# Swapping side chains on a nanobody against a bacterial SRPBCC domain-containing protein

The target protein: MLEIAHRIGIKAPVAQVYQALATPEGVAGWWTEETDGDRHPGGILQLRFTANGEDRGAMQMKLRELQPSSLVLWEVLARPPEWTGTHIRFALHQEGEYSIVLFTHDGWGERAEFIRHCNTKWAMFLMSLKSLLETGSGQPSPRDIKIDEWN

The starting nanobody, numbered sequentially along the chain: QVQLVESGGGLVQAGGSLRLSCAASGNINFLFTMGWYRQTPGSQRELVATIRRVLGGPAGNTNYVDSVKGRFTISGDNAKNTVYLQMSSLKPEDTAVYYCNLAGVKVRGSEEKNYWGQGTQVTVSS

A model of the two together, with the target as the first chain:
């Protein structure tokens, strides 16, 4: 089973990290500005990305698990086709002055090149999350760094 | 509901300094923008300075209107939902009622919510 995995340390309380992941306005601060939706388990998060001035369509995430200061788990319900049915997991714990985020995005099929692109973009957005919480400013879409024609 | 309480206005001689404070309370979004606006009678309310806020966290980007750059500094208290406007080298032209503002992060399809304080008078005598 293919997966993307990252570890990142953020100098902020775990409760703050959780809020940035578990609320639409939090997600809008680091991933994409066009984020709307629920903040309760079983709810829906809707997101839009603009790449090179083009709308890439709306993504939908089911909020499968929301465990305060511990876990955020999304299931991708729609868009892109390669993401549908995959799971995105943020597991949180404290190590000294860092809140550690253990990130996984799993359930990928056999599209090896696209997964490489997403691997890089996830690392960049996790750095955006770190920046949001440590400095007050992230770099969500459309202000994110573009890495190729897929954005 | 969000409530904003301003303080720190008053009378000061030209060249002097004042520090305005604004404390926010109530149901505040995780990300929001706080700022100061000012108004003289017969004029529209003018933006003075803004600061990006993370609830209970670090203050982010600041912006200033050109007429106050280098003289005014907006800052936030990470432990409180409070912002300050340090005003230095005050001029008679800075005389106005200063209003605190709190605005939410704009989300696609969502209406931006704005909250205003009651205002505090700043008077700069020559």
């Amino acid at each position: 089973m293919l997966e993307i995995a990252h570890r990142i340390g953020i100098k902020a309380p775990v409760a703050q990290v959780y809020q940035a992941l578990a609320t639409p306005e939090g997600v809008a601060g680091w991933w994409t500005e066009e984020t709307d939706g629920d903040r309760h388990p079983g709810g829906i998060l809707q997101l839009r990305f603009t790449a090179n001035g083009e709308d890439r369509g709306a993504m939908q995430m089911k909020l499968r698990e929301l465990q305060p200061s511990s876990l955020v788990l999304w299931e991708v319900l729609a868009r892109p086709p390669e993401w549908t049915g995959t799971h995105i997991r943020f597991a949180l714990h404290q190590e000294g002055e860092y809140s550690i985020v253990l990130f996984t995005h799993d359930g990928w099929g056999e599209r090896a090149e696209f997964i490489r692109h997403c691997n890089t973009k996830w690392a960049m957005f996790l750095m955006s999350l770190k920046s949001l919480l440590e400095t007050g400013s992230g770099q969500p879409s459309p202000r994110d760094i573009k890495i190729d024609e897929w954005n | 509901q969000v409530q904003l309480v301003e303080s720190g206005g008053g009378l000061v001689q030209a060249g002097g300094s004042l520090r305005l404070s604004c404390a926010a309370s109530g149901n505040i979004n995780f990300l929001f923008t706080m700022g100061w606006y000012r108004q003289t009678p017969g004029s529209q309310r003018e933006l003075v300075a803004t600061i990006r806020r993370v609830l209970g966290g670090p203050a982010g980007n600041t912006n200033y209107v050109d007429s106050v750059k280098g003289r005014f500094t907006i800052s936030g208290d990470n432990a409180k939902n409070t912002v300050y406007l340090q005003m230095s080298s005050l001029k008679p032209e800075d005389t106005a009622v200063y209003y605190c503002n709190l605005a939410g992060v704009k989300v696609r399809g969502s209406e931006e919510k704005n909250y205003w304080g009651q205002g505090t008078q700043v008077t700069v005598s020559s």

All structures and outcomes here were computed rather than measured.

## CDR1 and CDR2 at the target's helices

The first mutant, N29S+V54M, was a better predicted binder and became the template. In CDR1, Ser29 rested against target Glu25 as Asn29 had. In CDR2, Val54 had only grazed the target, whereas the longer Met54 settled against its Leu132 and Leu133. That hydrophobic contact plausibly helped, though neither swap was tested alone.

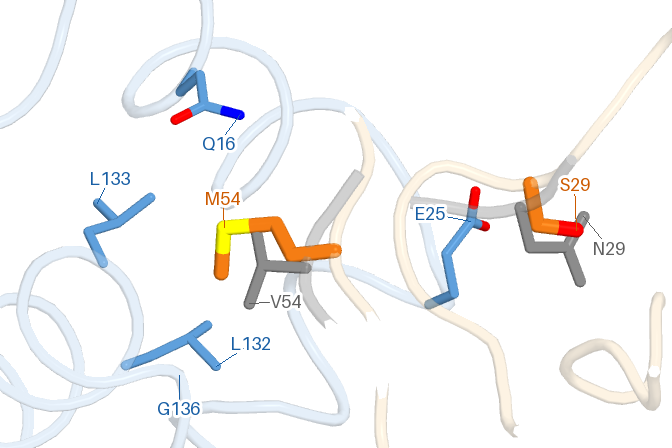
V54M and N29S near Glu25, Leu132 and Leu133, with old side chains gray, new ones orange and target residues blue. Here and below, any dashes link polar atoms that lie close in one sampled model; the text follows the consensus of the predictions, so the two can differ.

L55Y+P58Y+K106R was predicted to destabilize the complex severely. In the template, Leu55's backbone hydrogen-bonded to target Gln16, Pro58 lay against target Thr135 and Gly136, and Lys106 in CDR3 skimmed target Asp36. Two bulky tyrosines may have overloaded CDR2, but the mutant had no reliable placement to inspect.

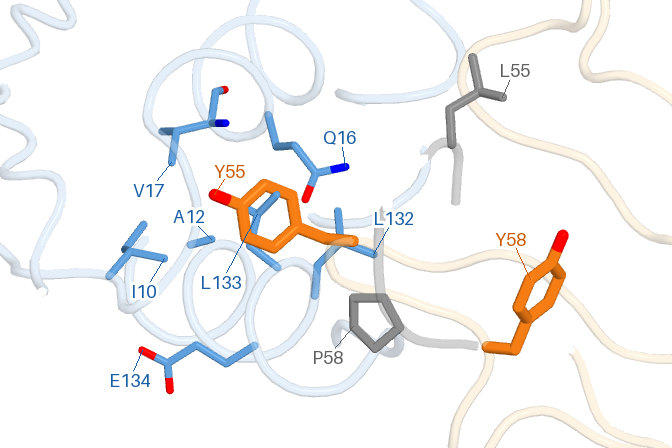
L55Y and P58Y laid onto the template's pose, near target Gln16, Leu132 and Leu133.

F30V+G56D+A59I underperformed badly in silico, with no dependable binding mode. The nanobody's Phe30 had spread across target Gln19, Ala20, Glu25 and Gly26, an area valine is probably too small to cover. In CDR2, the swaps also replaced Gly56, whose backbone bonded to target Gln16, and enlarged the peripheral Ala59.

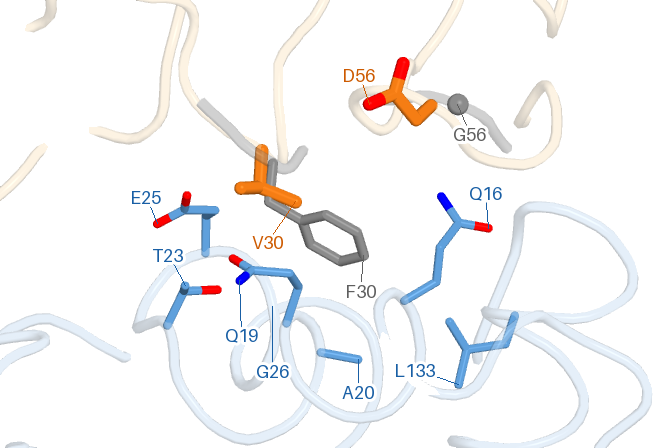
F30V and G56D laid onto the template's pose, near target Gln16, Gln19, Ala20 and Glu25.

S29N+L31F+G57R was a much poorer predicted binder. The nanobody shifted, and Phe31 took over the target patch that Phe30 had occupied. Phe30 lost its backbone hydrogen bond to target Glu25, and Asn29 made no lasting contact. Where Gly57 had brushed target Gln16, arginine bonded to it and to the backbones of target Lys11 and Leu133, evidently without compensating.

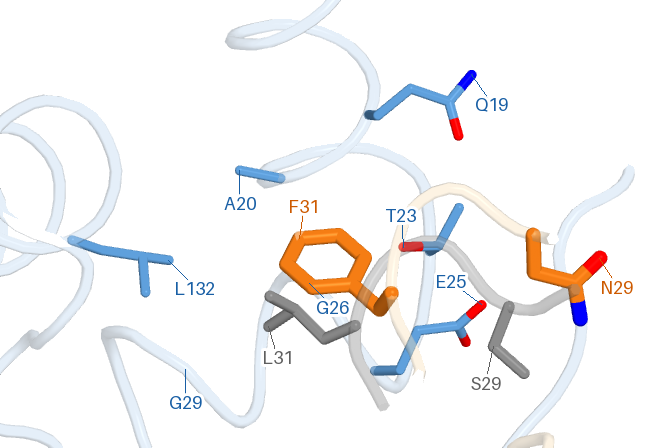
L31F and S29N near target Gln19, Ala20, Glu25 and Gly26.

With F30K+G57L, the complex was predicted to be far less stable, and its arrangement was uncertain. Lysine offered a flexible, charged chain in place of Phe30's flat ring, while leucine added bulk beside target Gln16. Either could have been responsible.

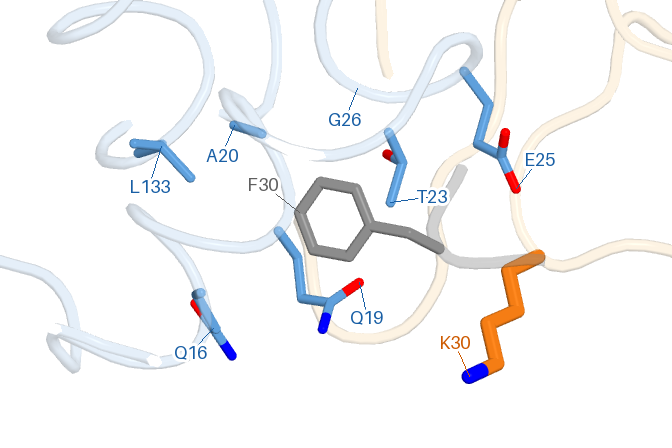
F30K near target Gln19, Ala20, Glu25 and Gly26.

L55I+P58Q fell far short of the template in silico and could not be placed with confidence. Isoleucine branches close to the backbone, which Leu55 used to bond to target Gln16. Glutamine lacks the ring that Pro58 set against target Thr135. Both may have altered the shape of CDR2.

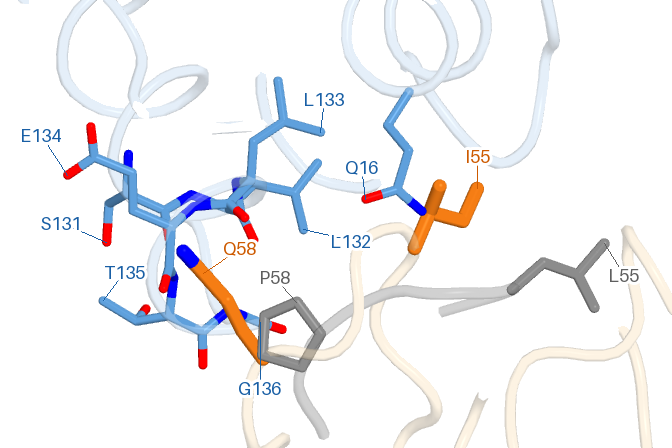
P58Q and L55I laid onto the template's pose, near target Gln16, Thr135 and Gly136.

F30Q+L55N also made a far poorer predicted binder, without a trustworthy pose. Polar amides replaced the ring beside target Ala20 and the leucine beside target Gln16. Their capacity for hydrogen bonding apparently did not make up for the lost nonpolar surface.

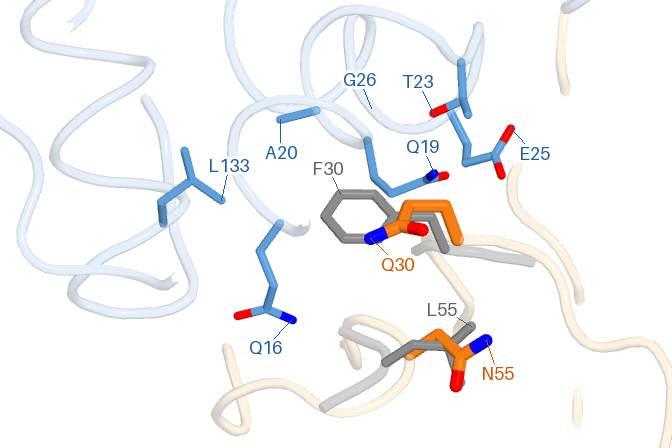
F30Q and L55N laid onto the template's pose, near target Gln16, Ala20 and Glu25.

## Position 54 and the edges of the interface

M54I+K113E underperformed in silico. Ile54 still reached target Leu132 but missed Leu133, suggesting that methionine's length mattered. The nanobody's Phe30 and Leu31 also lost some contact. Position 113 in CDR3 had no steady partner with either charge.

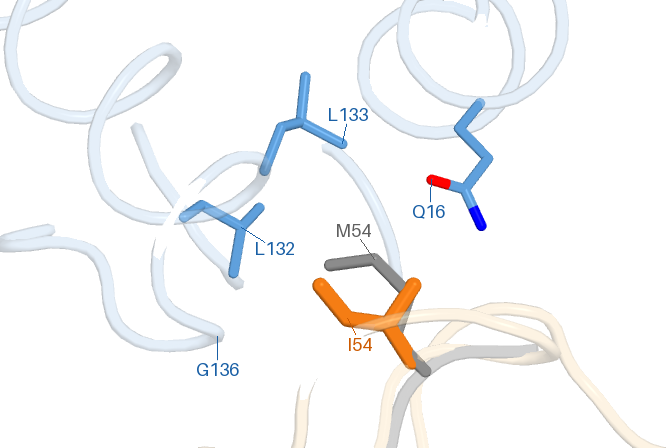
M54I near target Leu132 and Leu133.

I28L+K113Y was predicted to stabilize the complex and was carried into the template. Neither position touched the target consistently, before or after. The nanobody's Arg108 left target Gly37 and Gln46 and approached the like-charged Arg48, so the contacts did not explain the gain.

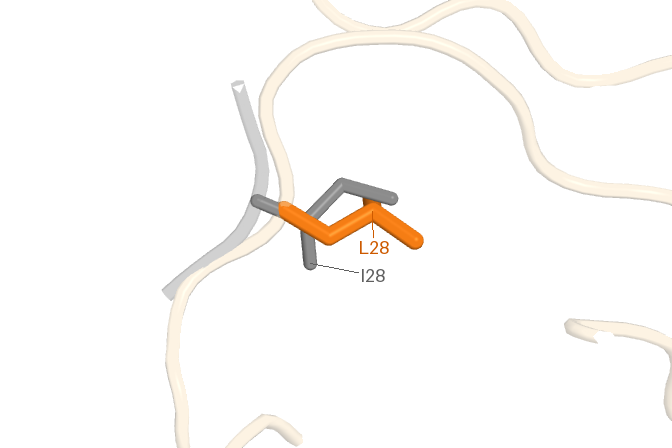
I28L, with no target residue close enough to draw.

## Loop contacts around target Gln16 and Glu25

L31F+P58V+K106Y was a much poorer predicted binder than the new template and had no convincing pose. Leu31 had fitted against target Glu25 and Leu132, perhaps too snugly to admit a ring. The mutant also gave up Pro58's rigidity beside target Thr135 and Lys106's charge near target Glu33.

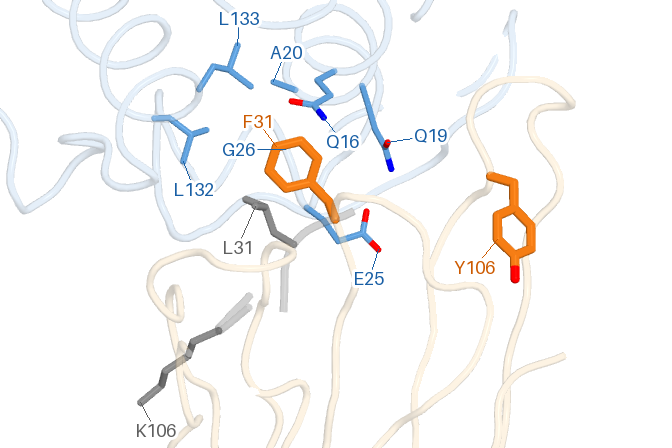
L31F and K106Y, shown with target Glu25, Gly26 and Leu132.

F30P+P58S was predicted to destabilize the complex greatly, leaving the nanobody's position unresolved. Proline at 30 removed both the aromatic ring and the backbone NH, the likely donor to target Glu25. Serine at 58 probably loosened the turn beside target Thr135.

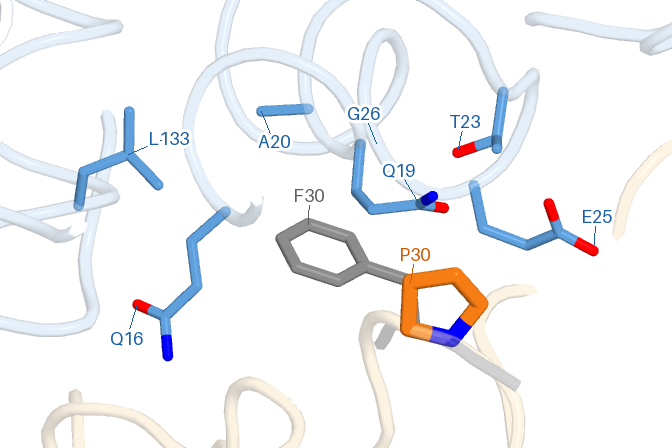
F30P near target Gln19, Ala20, Glu25 and Gly26.

In silico, L31Q+L55Q+A59P underperformed by a wide margin. Gln31 hydrogen-bonded to target Glu25's backbone but lost Leu31's contact with target Leu132. Gln55 kept the backbone bond to target Gln16, Pro59 stayed peripheral, and Arg108 gained a salt bridge to target Asp36. The new polar contacts seemingly could not replace what the leucines supplied.

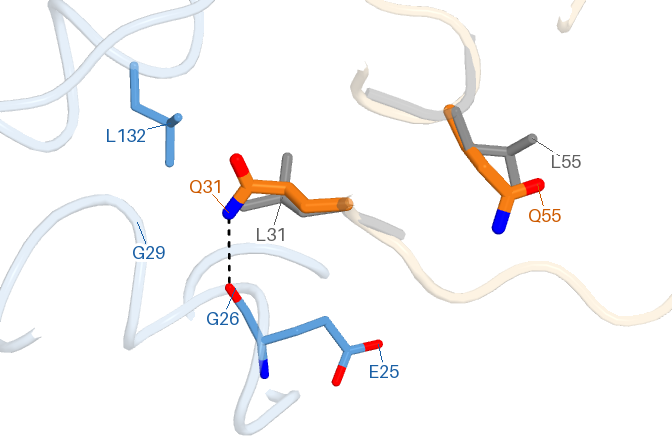
L31Q and L55Q, shown with target Glu25, Gly26 and Leu132.

R52I+G57L proved a far poorer predicted binder. Both positions gained contact, Ile52 with target Thr135 and Gly136, and Leu57 with target Gln16 and Gln19. However, the nanobody shifted, separating Phe30 from target Ala20 and breaking its bond to Glu25. Extra CDR2 contact appeared to come at CDR1's expense.

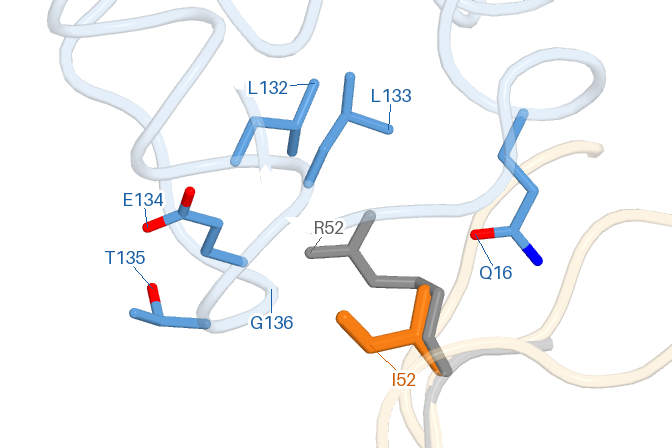
R52I near target Thr135 and Gly136, with the old binder laid onto the new pose.

L31A+L55A+K106R was predicted to weaken the complex sharply. The alanines only grazed target Glu25 and Gln16, and the backbone bonds from positions 30 and 55 disappeared. The leucines may therefore have helped hold their loops in place. Arg106 merely skimmed target Glu33 and Glu34.

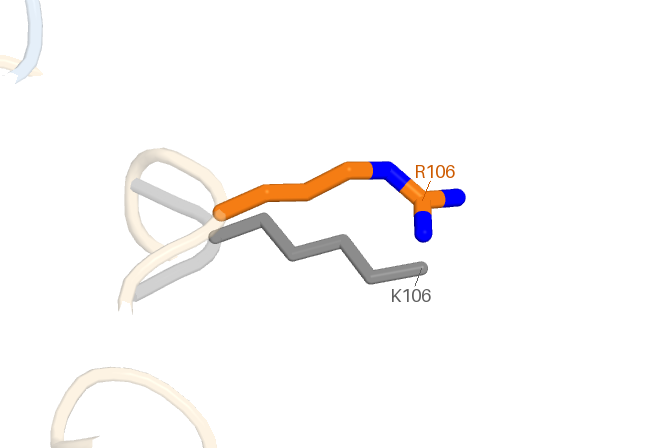
K106R, with no target residue close enough to draw.

## CDR3 and its neighbors along the acidic surface

S29Q+G57L+R108N underperformed heavily in silico. Gln29 stayed against target Glu25, but neutral Asn108, now touching target Asp36, gave up arginine's salt bridge to Glu34. Leu57 leaned on target Gln16, while the nanobody's Gly56, Pro58 and Asn61 each lost a contact, hinting that CDR2 had been displaced.

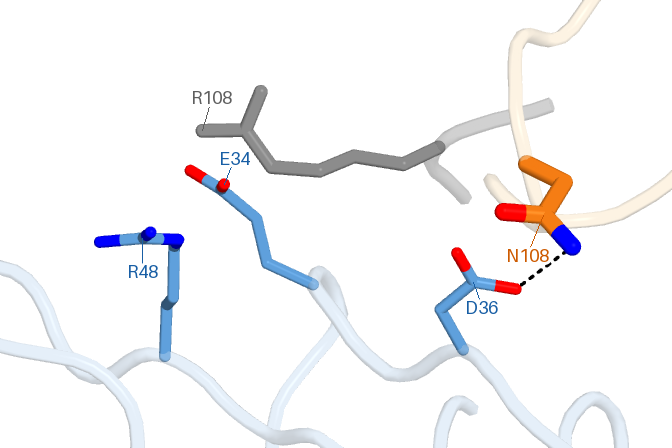
R108N near target Glu34, Asp36 and Arg48.

T33I+A103G+K106R outperformed the template in silico and replaced it. Lys106 had hardly reached the target, but Arg106 lay along its Pro24, Glu25 and Ala28 and formed a salt bridge with Asp36. The nanobody's Arg52 also paired with target Glu33, despite nearing Arg143. Positions 33 and 103 made no steady contact but may have helped position the loops, since K106R had also appeared in two losing mutants.

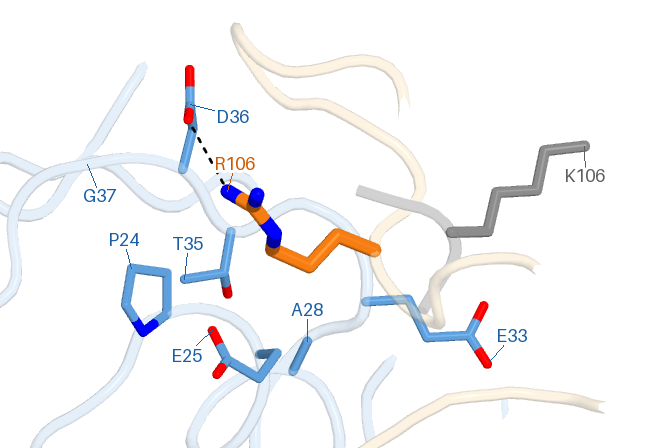
K106R near target Pro24, Glu25, Ala28 and Asp36.

V105R+S110K was a poorer predicted binder. Arg105 kept valine's contact with target Glu25, added Ala28, and bonded to the backbones of target Glu33 and Thr35. Yet Arg52 lost its salt bridge to that same Glu33, possibly through competition, and Ser29 left Glu25. Lys110 found no partner where serine had brushed target Asp36.

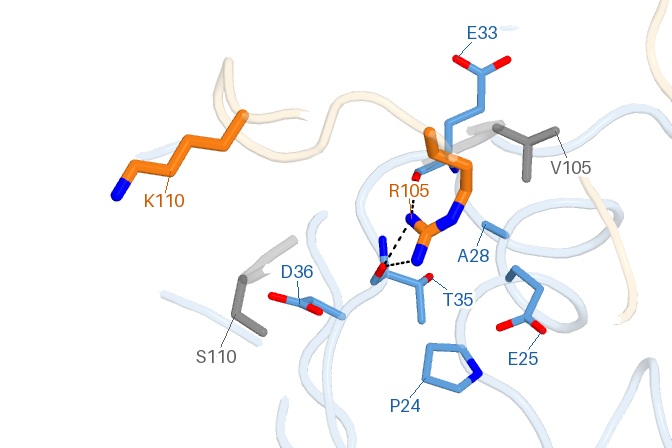
V105R and S110K, shown with target Glu25, Ala28, Glu33 and Thr35.

F30I+R108L was predicted to destabilize the complex substantially. Ile30 retained only target Gln19 and Glu25 from the ring's broad footprint and lost the backbone bond. Leu108 still touched target Glu34 and Arg48, escaping the charge repulsion but forfeiting the salt bridge. A new bridge from Arg106 to target Glu25 did not rescue it.

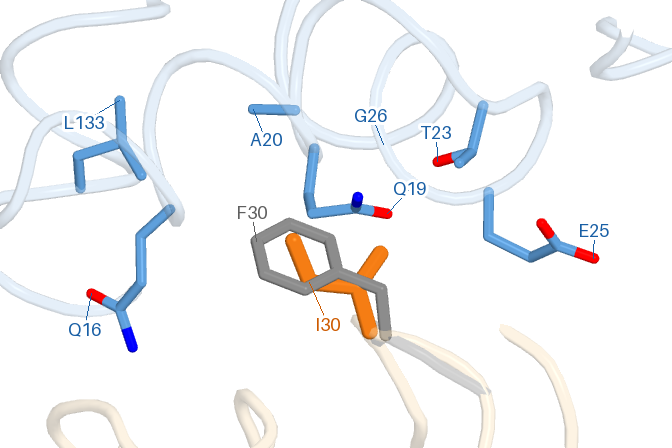
F30I near target Gln16, Gln19, Ala20, Glu25 and Gly26.

## The whole interface

The best design carried I28L+N29S+T33I+V54M+A103G+K106R+K113Y. It was a far better predicted binder than the starting nanobody, with a confidently modelled interface.

Its sequence: QVQLVESGGGLVQAGGSLRLSCAASGNLSFLFIMGWYRQTPGSQRELVATIRRMLGGPAGNTNYVDSVKGRFTISGDNAKNTVYLQMSSLKPEDTAVYYCNLGGVRVRGSEEYNYWGQGTQVTVSS

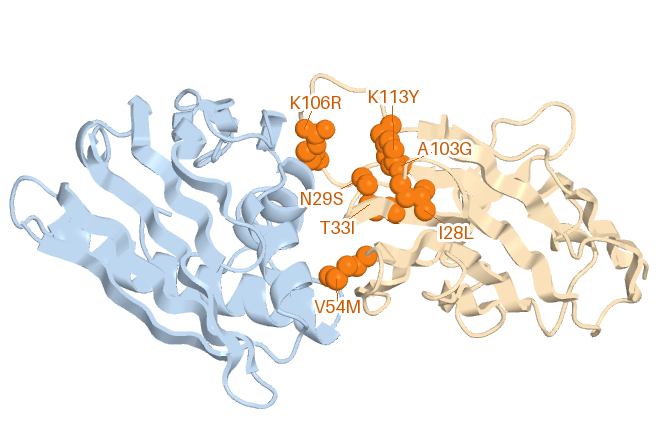
The final complex, with the target pale blue, the nanobody pale orange and the changed side chains as orange spheres.

On the target's helices, the predictions favored nonpolar side chains of particular shapes. Phe30 covered target Gln16, Gln19, Ala20, Glu25 and Gly26, and its backbone bonded to Glu25. Leu31 reached target Leu132, and the long Met54 spanned Leu132 and Leu133. The rest of CDR2 fared best unchanged, with Leu55's backbone at target Gln16, glycines at 56 and 57, and Pro58 against target Thr135. Nearby, framework Asn61 bonded to target Ser137.

Along the acidic surface, the predictions favored well-placed arginines: Arg52 for target Glu33, Arg106 for Asp36 and Arg108 for Glu34. Between the last two, Val107 added a backbone bond to target Glu33. Further positive charge at 105 and 110 was disfavored.

The modelled results argued against replacing Phe30, Leu31, Leu55 or Pro58, adding bulk at 57, or gaining contacts at the cost of CDR1's hold on target Glu25. Because every mutant combined swaps, these preferences remain inferences from recurring patterns.